# Mutating a nanobody against a BON domain protein

The target is a BON domain-containing protein from Pedobacter sp. PACM 27299, possibly just one domain of it: MKTDEEIRKEVILAIQGEPILNQTELNVVVKDGIVTMMGTVNSSSKKFSAWRIAAGIQSVRAVELEIIVLPALNVNKGDDIKRFF

The starting binder is a 122-residue nanobody: QVQLQESGGGLVQAGGSLRLSCAVSGSFSSGDVVGWYRQAPGKQREFVASIIGPNFTNYRDSVKGRFTISRDNAKNTVYLQMNSLKPEDTAVYYCNALVPNRRRKNLFFNYWGQGTQVTVSS

Structure prediction before any mutation:
């Protein structure tokens, strides 16, 4: 049985193991099996990757995304994933 | 409240094809993210593919070009077409859905199916 702290550690370890997220500072809080992810990334692909990692952990009941995407001045208009975050 | 049921698994020879189905009880919406994960004995569950909206897809590198995820909103079903199967694709395949909360759109509830076994023999 996984506690909230065990879930948090598993999420953090999985993020650290993901190459595109290795230099990203994300905060993770877990309460009652709900994973809240906070921080800033420079692409929607990174936000999606962080979300996918948390969702893939079996004990996670829900994911709350508080990740802000701050791209450079150019916004990729073809990136449809932005419409879901 | 959301239930996922996988089907279409089985035994297939290397190089063969299978199509997995994930039936979702309730209605799909463009906000729902549906994906496939797989787990081989003694290994961690790993991401395979996901679909958001009509055609935003993402794949694990090792399956790109061989697997295709698609959805049929009229049937509330997501498919994983698996071609050029290899013995290393052998696993239990799980359907996963991330369903946004009606009031808090940044909160996504996580649902899993029971899994369907795919076995690829050499």
């Amino acid at each position: 049985m996984k506690t909230d702290e065990e879930i948090r550690k598993e999420v953090i370890l999985a993020i650290q193991g993901e190459p595109i997220l290795n230099q990203t500072e994300l905060n993770v809080v877990v309460k009652d099996g709900i994973v809240t992810m906070m921080g800033t990334v420079n692409s929607s692909s990174k936000k999606f990757s962080a979300w996918r990692i948390a969702a893939g952990i079996q004990s996670v009941r829900a994911v709350e995304l508080e990740i802000i995407v701050l791209p450079a001045l150019n916004v990729n208009k073809g990136d449809d994933i932005k419409r879901f975050f | 409240q959301v239930q996922l049921q996988e089907s279409g698994g089985g035994l297939v020879q290397a190089g063969g094809s299978l199509r997995l189905s994930c039936a979702v009880s309730g209605s799909f919406s463009s906000g729902d993210v549906v994906g496939w994960y797989r787990q081989a004995p003694g290994k961690q569950r790993e991401f395979v593919a996901s679909i958001i909206g009509p055609n935003f897809t993402n794949y694990r590198d090792s399956v790109k070009g061989r697997f295709t995820i698609s959805r049929d909103n009229a049937k509330n079903t997501v498919y994983l077409q698996m071609n050029s199967l290899k013995p290393e694709d052998t696993a239990v395949y799980y359907c996963n859905a991330l369903v946004p909360n009606r009031r808090r759109k940044n909160l996504f509830f996580n649902y899993w199916g029971q899994g369907t076994q795919v076995t690829v023999s050499s």

The target site includes a helical face (F48, W51, R52, A55, G56), a strand (A62 to E66), and loop residues including V60, R61 and the tail from D80 to F85. The nanobody's CDR3 runs along the strand, while CDR2 meets the helix and tail. Numbering is sequential along each chain, with no antibody scheme.

All structures and binding outcomes here are computed, not measured. Each variant is built on and compared with the reference, the best design so far.

## L98I + N106V

Does L98I + N106V raise, lower or preserve binding? It is predicted to lower it sharply, leaving no reliable binding geometry. In the reference's CDR3, L98 rests on target W51 and A55, while N106 hydrogen-bonds to L65 and E66. Valine cannot make side-chain hydrogen bonds, and isoleucine branches closer to the backbone than leucine, so either could matter.

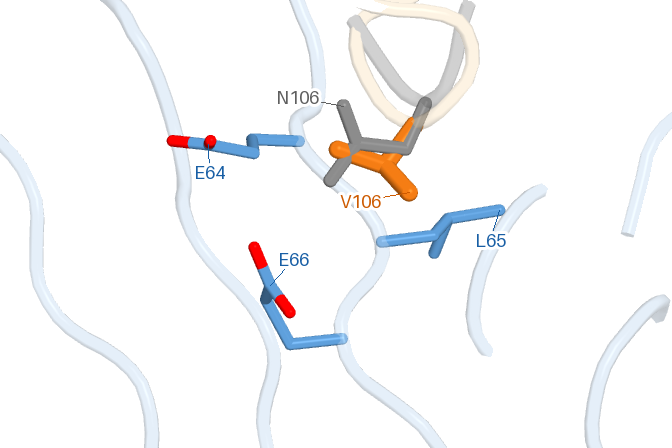
N106V beside target E64, L65 and E66, with the old side chain gray, the new one orange and target residues blue. Throughout, dashed lines are the polar contacts of just the one model drawn; the text counts only contacts that most of the models share.

## S30A + N96P + L107N + F108W

Is this set likely to make the binder stickier? No, it is predicted to be far less sticky, and its placement is uncertain. Binder S30 and N96 only graze the target, whereas L107 lies against target E64, and F108 against W51 and L65. Proline may distort the base of CDR3, but four simultaneous mutations obscure the cause.

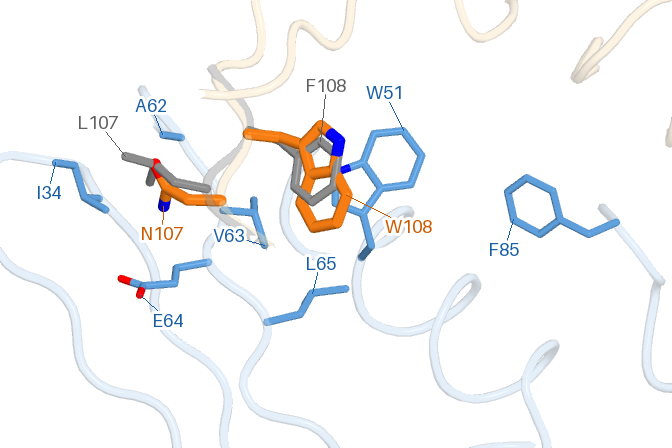
F108W and L107N near target W51, E64 and L65.

## V33T + G53A + R104Y + N106Y

How would these mutations change the interaction? The model says they would weaken it. Binder Y104 trades a salt bridge with target E64 for packing and hydrogen bonds, and Y106 keeps only its backbone bond to L65. T33 largely leaves target W51, and A53 loses a faint touch on F84. The new contacts apparently cannot cover the losses.

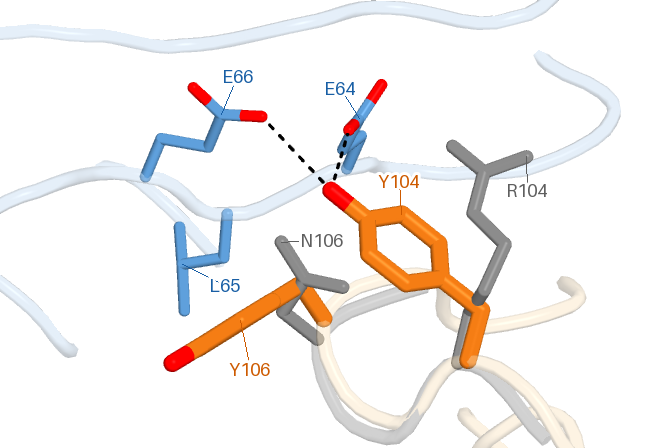
N106Y and R104Y beside target E64, L65 and E66.

## I52N + N110W

Does I52N + N110W raise, lower or preserve binding? Predicted binding falls steeply, with no dependable model of the complex. Asparagine replaces I52, CDR2's hydrophobic contact with target F48, I81 and F84. Bulky tryptophan replaces N110, whose side chain bonds to the target backbone at A55 and V60. Both look like poor chemical matches.

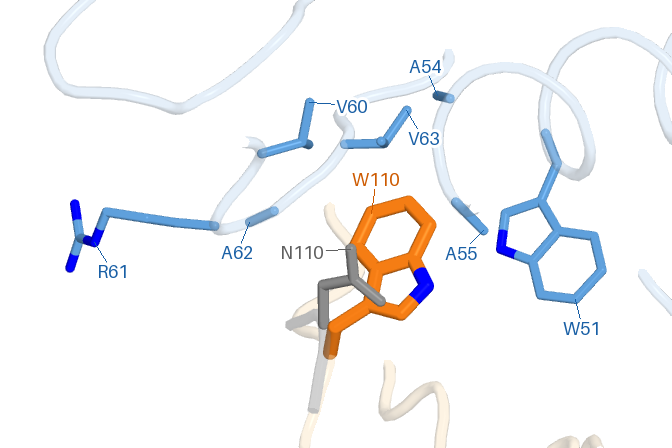
N110W near target A55, V60 and R61.

## N106D + F108L

Is N106D + F108L likely to make the binder stickier? No, far less sticky in the prediction, which finds no convincing pose. Aspartate puts negative charge where binder N106 bonds to the acidic target E66. Leucine removes an aromatic ring from target W51 and L65. Repulsion and poorer packing are both plausible.

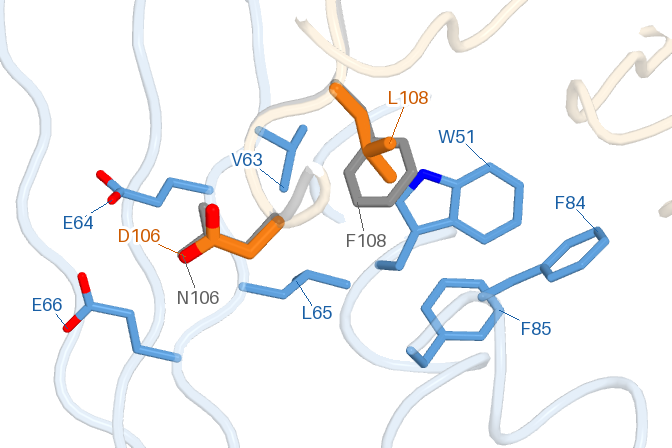
F108L and N106D near target W51, L65 and E66.

## S30F + N110H

How would S30F + N110H change the interaction? It is expected to weaken it greatly. F30 in CDR1 finds no lasting partner. Binder H110 touches target A55 and V60 through V63, but loses asparagine's hydrogen bonds to the A55 and V60 backbone. Broader contact may be a poor substitute for those bonds.

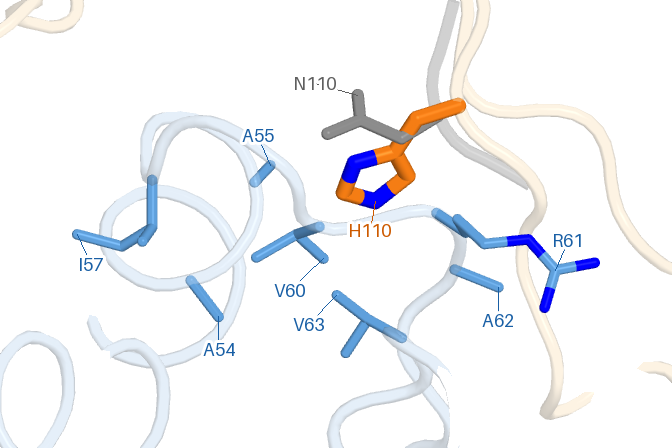
N110H among target A55, V60, R61 and V63.

## V33S + I52F

Does V33S + I52F raise, lower or preserve binding? It is predicted to raise it, and this variant becomes the reference. Binder S33 stays on target W51 and adds a hydrogen bond to R52. Binder F52 gives up I81 but reaches W51 alongside F48 and F84, an aromatic cluster that should suit a ring. Either mutation could drive the gain, which comes despite binder N106 losing its bond to E66.

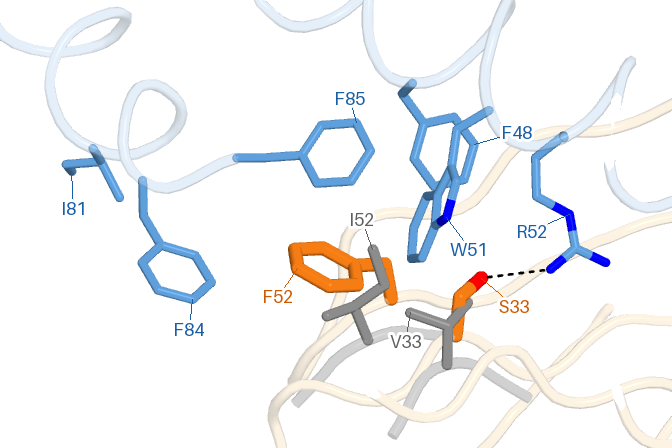
I52F and V33S near target F48, W51, R52 and F84.

## N96T + L98K

Is N96T + L98K likely to make the binder stickier? No, the model makes it much less sticky. Binder T96 loses the hydrogen bond that N96 now makes to target R52. K98 still reaches W51 and A55, even bonding to the A55 backbone, but its charge probably sits badly on this hydrophobic patch near R52.

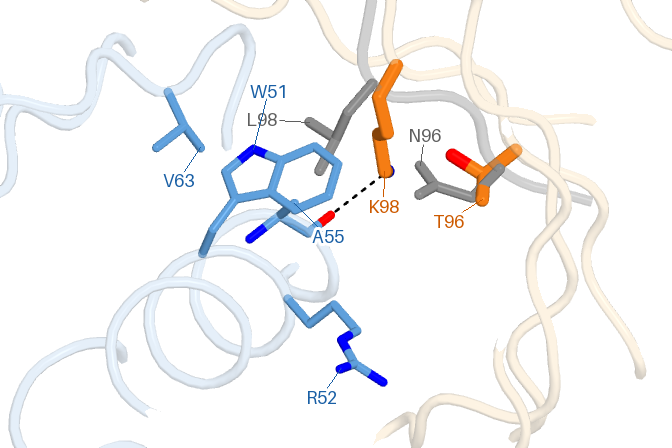
L98K and N96T near target W51, R52 and A55.

## S30D + P54D

How would S30D + P54D change the interaction? It would strengthen it, by prediction, so both mutations enter the reference. The contacts explain little: neither original residue holds the target, D30 only brushes F84, and D54 has no steady partner. Binder S33 does gain a backbone hydrogen bond to target R52.

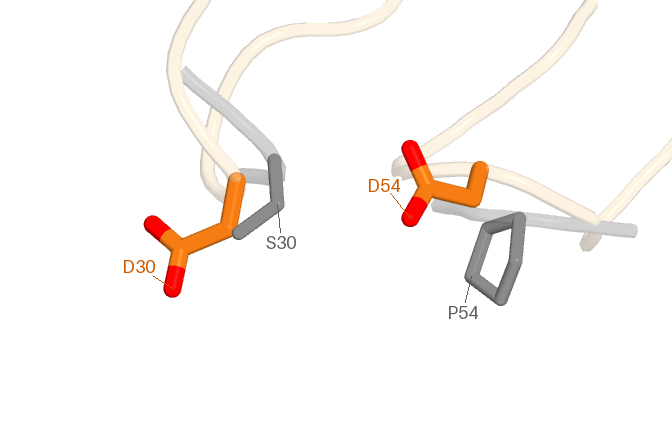
S30D and P54D, with no target residue close enough to draw.

## N55G + F56N + F108Y + F109Y

Does this set raise, lower or preserve binding? It roughly preserves predicted binding, and the reference stays. Both CDR3 tyrosines keep their predecessors' contacts, Y108 with target W51, V63 and L65, and Y109 with A62. Binder G55 stays clear of the target, N56 lets go of F48 and I81, and several hydrogen bonds to R52 disappear. Those contacts seem dispensable here.

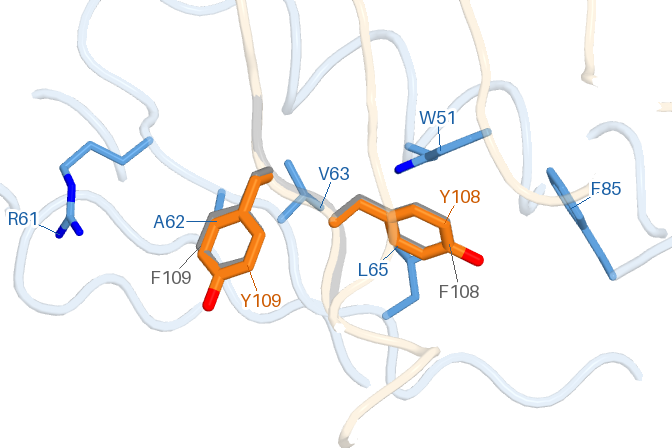
F108Y and F109Y near target W51, A62 and L65.

## N55G + F56T + P100L + F108W

Is this set likely to make the binder stickier? Yes, the model finds it stickier, and all four mutations carry forward. Binder W108 keeps phenylalanine's contacts and extends to target F85. G55 and L100 make no steady contact, and T56 retreats from packing on F48 and I81 to skimming D80 and I81.

Elsewhere, binder D30 settles on F84 and D54 forms a salt bridge with R83, though hydrogen bonds to R52 are lost. A better grip on the target's tail may explain the gain, but no single mutation can claim it.

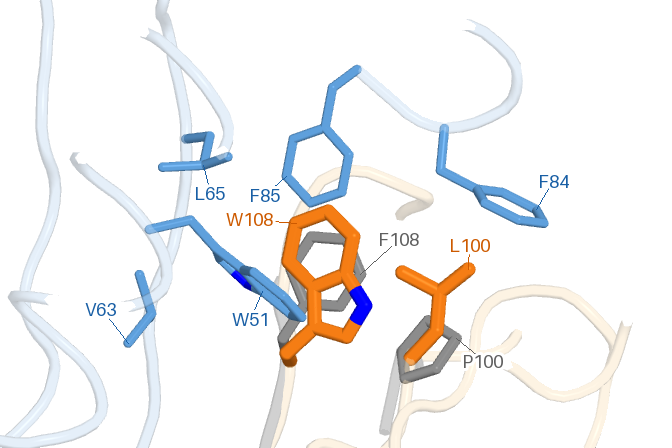
F108W and P100L, shown with target W51, L65, F84 and F85.

## S33T + L98I

How would S33T + L98I change the interaction? The prediction is a severe weakening. Binder T33 still meets target W51, and I98 still meets W51 and A55, so the contacts do not explain it. Both side chains branch near the backbone, which might subtly spoil the fit.

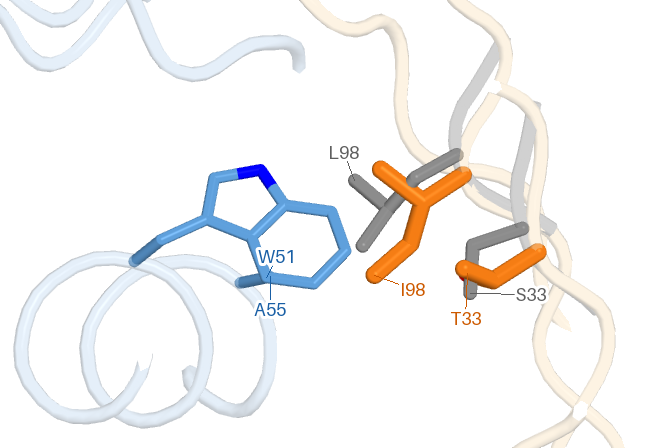
L98I and S33T against target W51 and A55.

## F52H + N58V + W108F + F109G

Does this set raise, lower or preserve binding? It lowers predicted binding, and the pose shifts. Binder H52 loses target F84 and F85, F108 loses F85, and the D54 salt bridge with R83 breaks. V58 and G109 only skim their old partners, F48 and A62. Hydrogen bonds to target R52 return, apparently too little to offset releasing the tail.

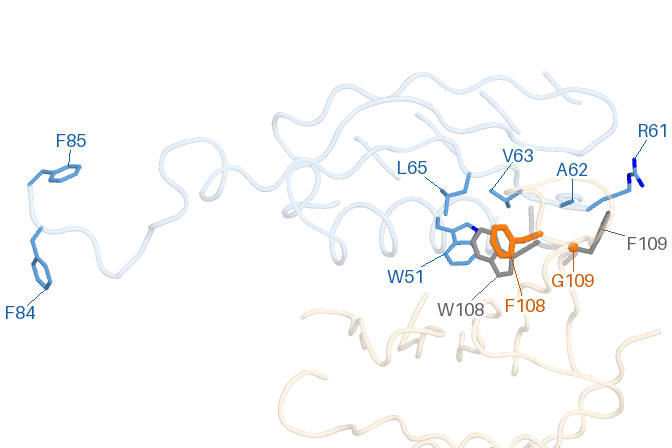
W108F and F109G near target W51, A62 and F85.

## L107P + W108F

Is L107P + W108F likely to make the binder stickier? No, it is modelled as far less sticky. Binder P107 keeps target E64 and adds A62, but F108 falls short of F85, and binder D30 and F52 also lose their tail contacts. Proline may additionally strain CDR3 where it pairs with the target strand.

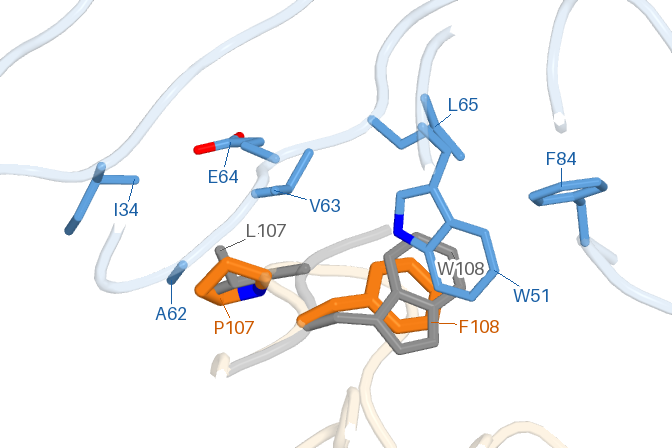
W108F and L107P near target W51, A62, E64 and L65.

## D30H + G31R + F52L + L98F

How would these mutations change the interaction? They are predicted to weaken it badly. Binder L52 retains just a trace of F52's contact with the aromatic cluster, H30 leaves target F84, and R31 merely brushes F85. The salt bridge to R83 also goes. F98 adds target V63 to W51 and A55, but that seems small beside the lost packing.

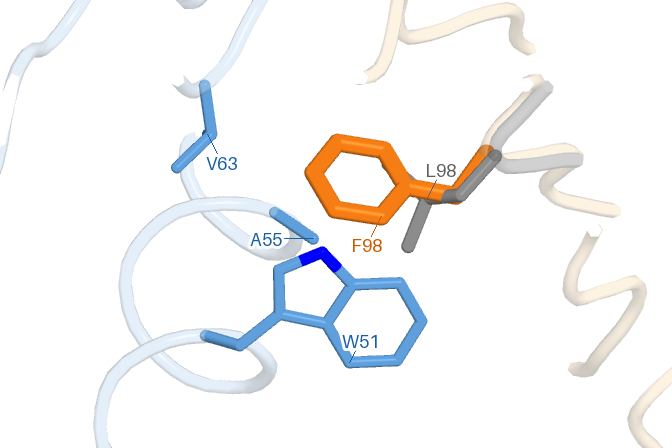
L98F beside target W51, A55 and V63.

## L98K + W108S + F109E + N110R

Does this set raise, lower or preserve binding? Predicted binding drops drastically, and no trustworthy pose emerges. Three hydrophobic CDR3 residues that cover target W51, A55, A62 and L65 become polar or charged. Arginine also replaces the compact N110 next to the positive target R61. Any of these could disrupt the interface.

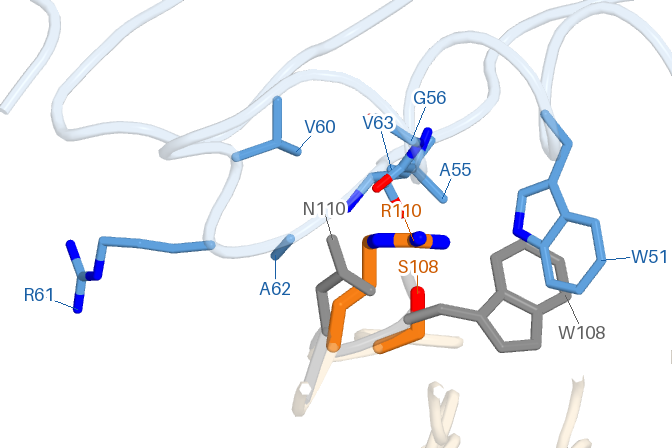
N110R and W108S laid onto the reference's pose, near target W51, A55 and R61.

## D54Q + N110D

Is D54Q + N110D likely to make the binder stickier? No, predicted binding is about unchanged, and the reference stands. Binder Q54 swaps its R83 and F84 contacts for a backbone bond to target D80, while binder D30 takes over the R83 salt bridge. D110 loses the bonds to A55 and V60 but keeps its backbone pairing with R61. Its asparagine-like shape and the neighbouring positive charge may compensate.

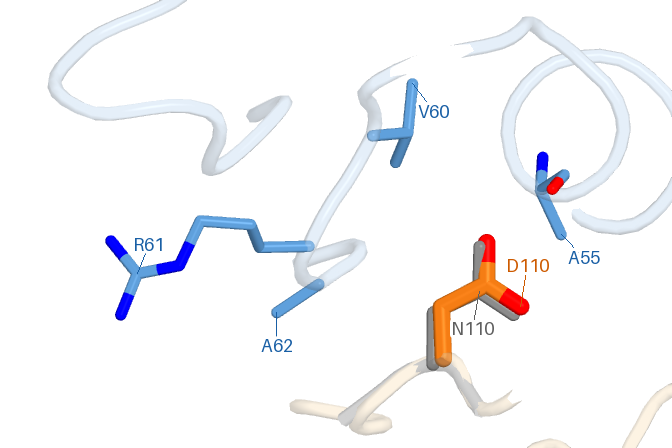
N110D beside target A55, V60 and R61.

## G31K + T56F + L98I + N110D

How would these mutations change the interaction? The model expects a much weaker one. Binder K31 and F56 lose faint contacts with the target's tail, and D30 and D54 lose packing there too. D110 again gives up two hydrogen bonds, while I98 keeps leucine's partners. L98I is a suspect, since all three variants carrying it fare very poorly, but it is never tested alone.

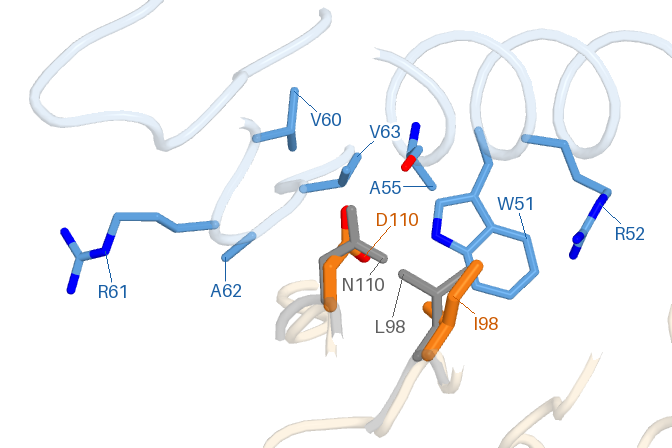
N110D and L98I near target W51, A55 and R61.

## L107Y + F109W

Does L107Y + F109W raise, lower or preserve binding? It is predicted to preserve it, so neither mutation is kept. Binder Y107 spreads from target E64 onto I34 and A62, and W109 stays on A62. Binder N106 loses its side-chain bonds to L65 and E66, perhaps cancelling the added packing.

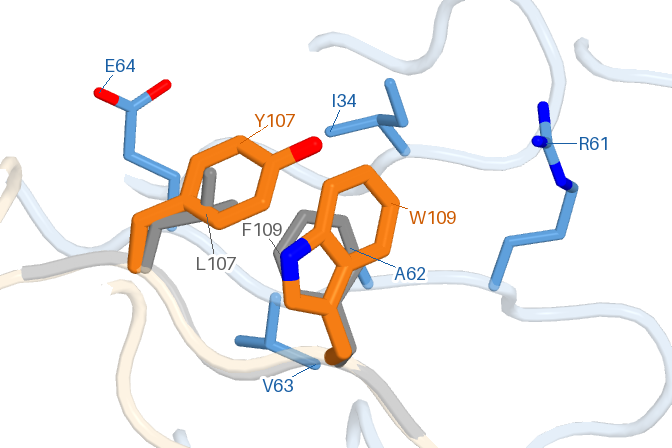
L107Y and F109W near target I34, A62 and E64.

## What this target wants

The best design overall is the N55G + F56T + P100L + F108W variant, which also carries V33S + I52F and S30D + P54D. It has a confidently modelled interface and far better predicted binding than the start.

Its sequence is: QVQLQESGGGLVQAGGSLRLSCAVSGSFSDGDSVGWYRQAPGKQREFVASIFGDGTTNYRDSVKGRFTISRDNAKNTVYLQMNSLKPEDTAVYYCNALVLNRRRKNLWFNYWGQGTQVTVSS

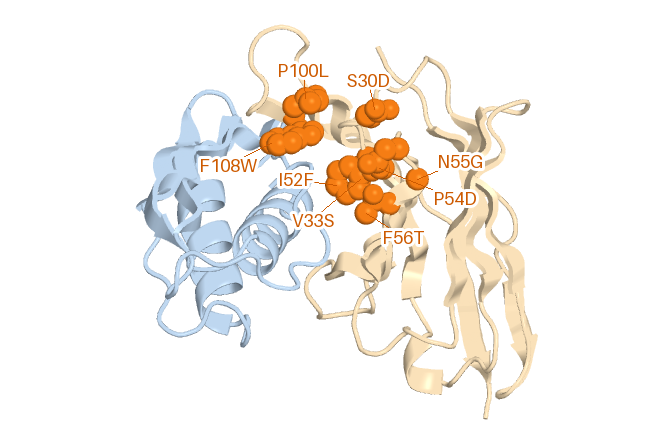
The final complex, with the target pale blue, the binder pale orange and side chains that differ from the start as orange spheres.

The predictions favor aromatic packing around target F48, W51, F84 and F85, supplied by phenylalanine at binder position 52 and tryptophan at 108. Beside W51 they favor a small serine at 33 and leucine at 98, where every replacement tried belongs to a much poorer variant. Aspartates at 30 and 54 give target R83 a possible partner from either position.

Along the target strand, the predictions favor keeping CDR3's backbone pairing, with R104 facing E64, N106 facing L65 and E66, and a compact asparagine, or possibly aspartate, at 110. Positions 107 and 109 accept larger aromatic rings without a clear gain.

They disfavor bulk at 110, prolines at 96 or 107, and small or polar replacements for the rings at 52 and 108. Because every variant combines mutations, these preferences remain inferences about individual positions.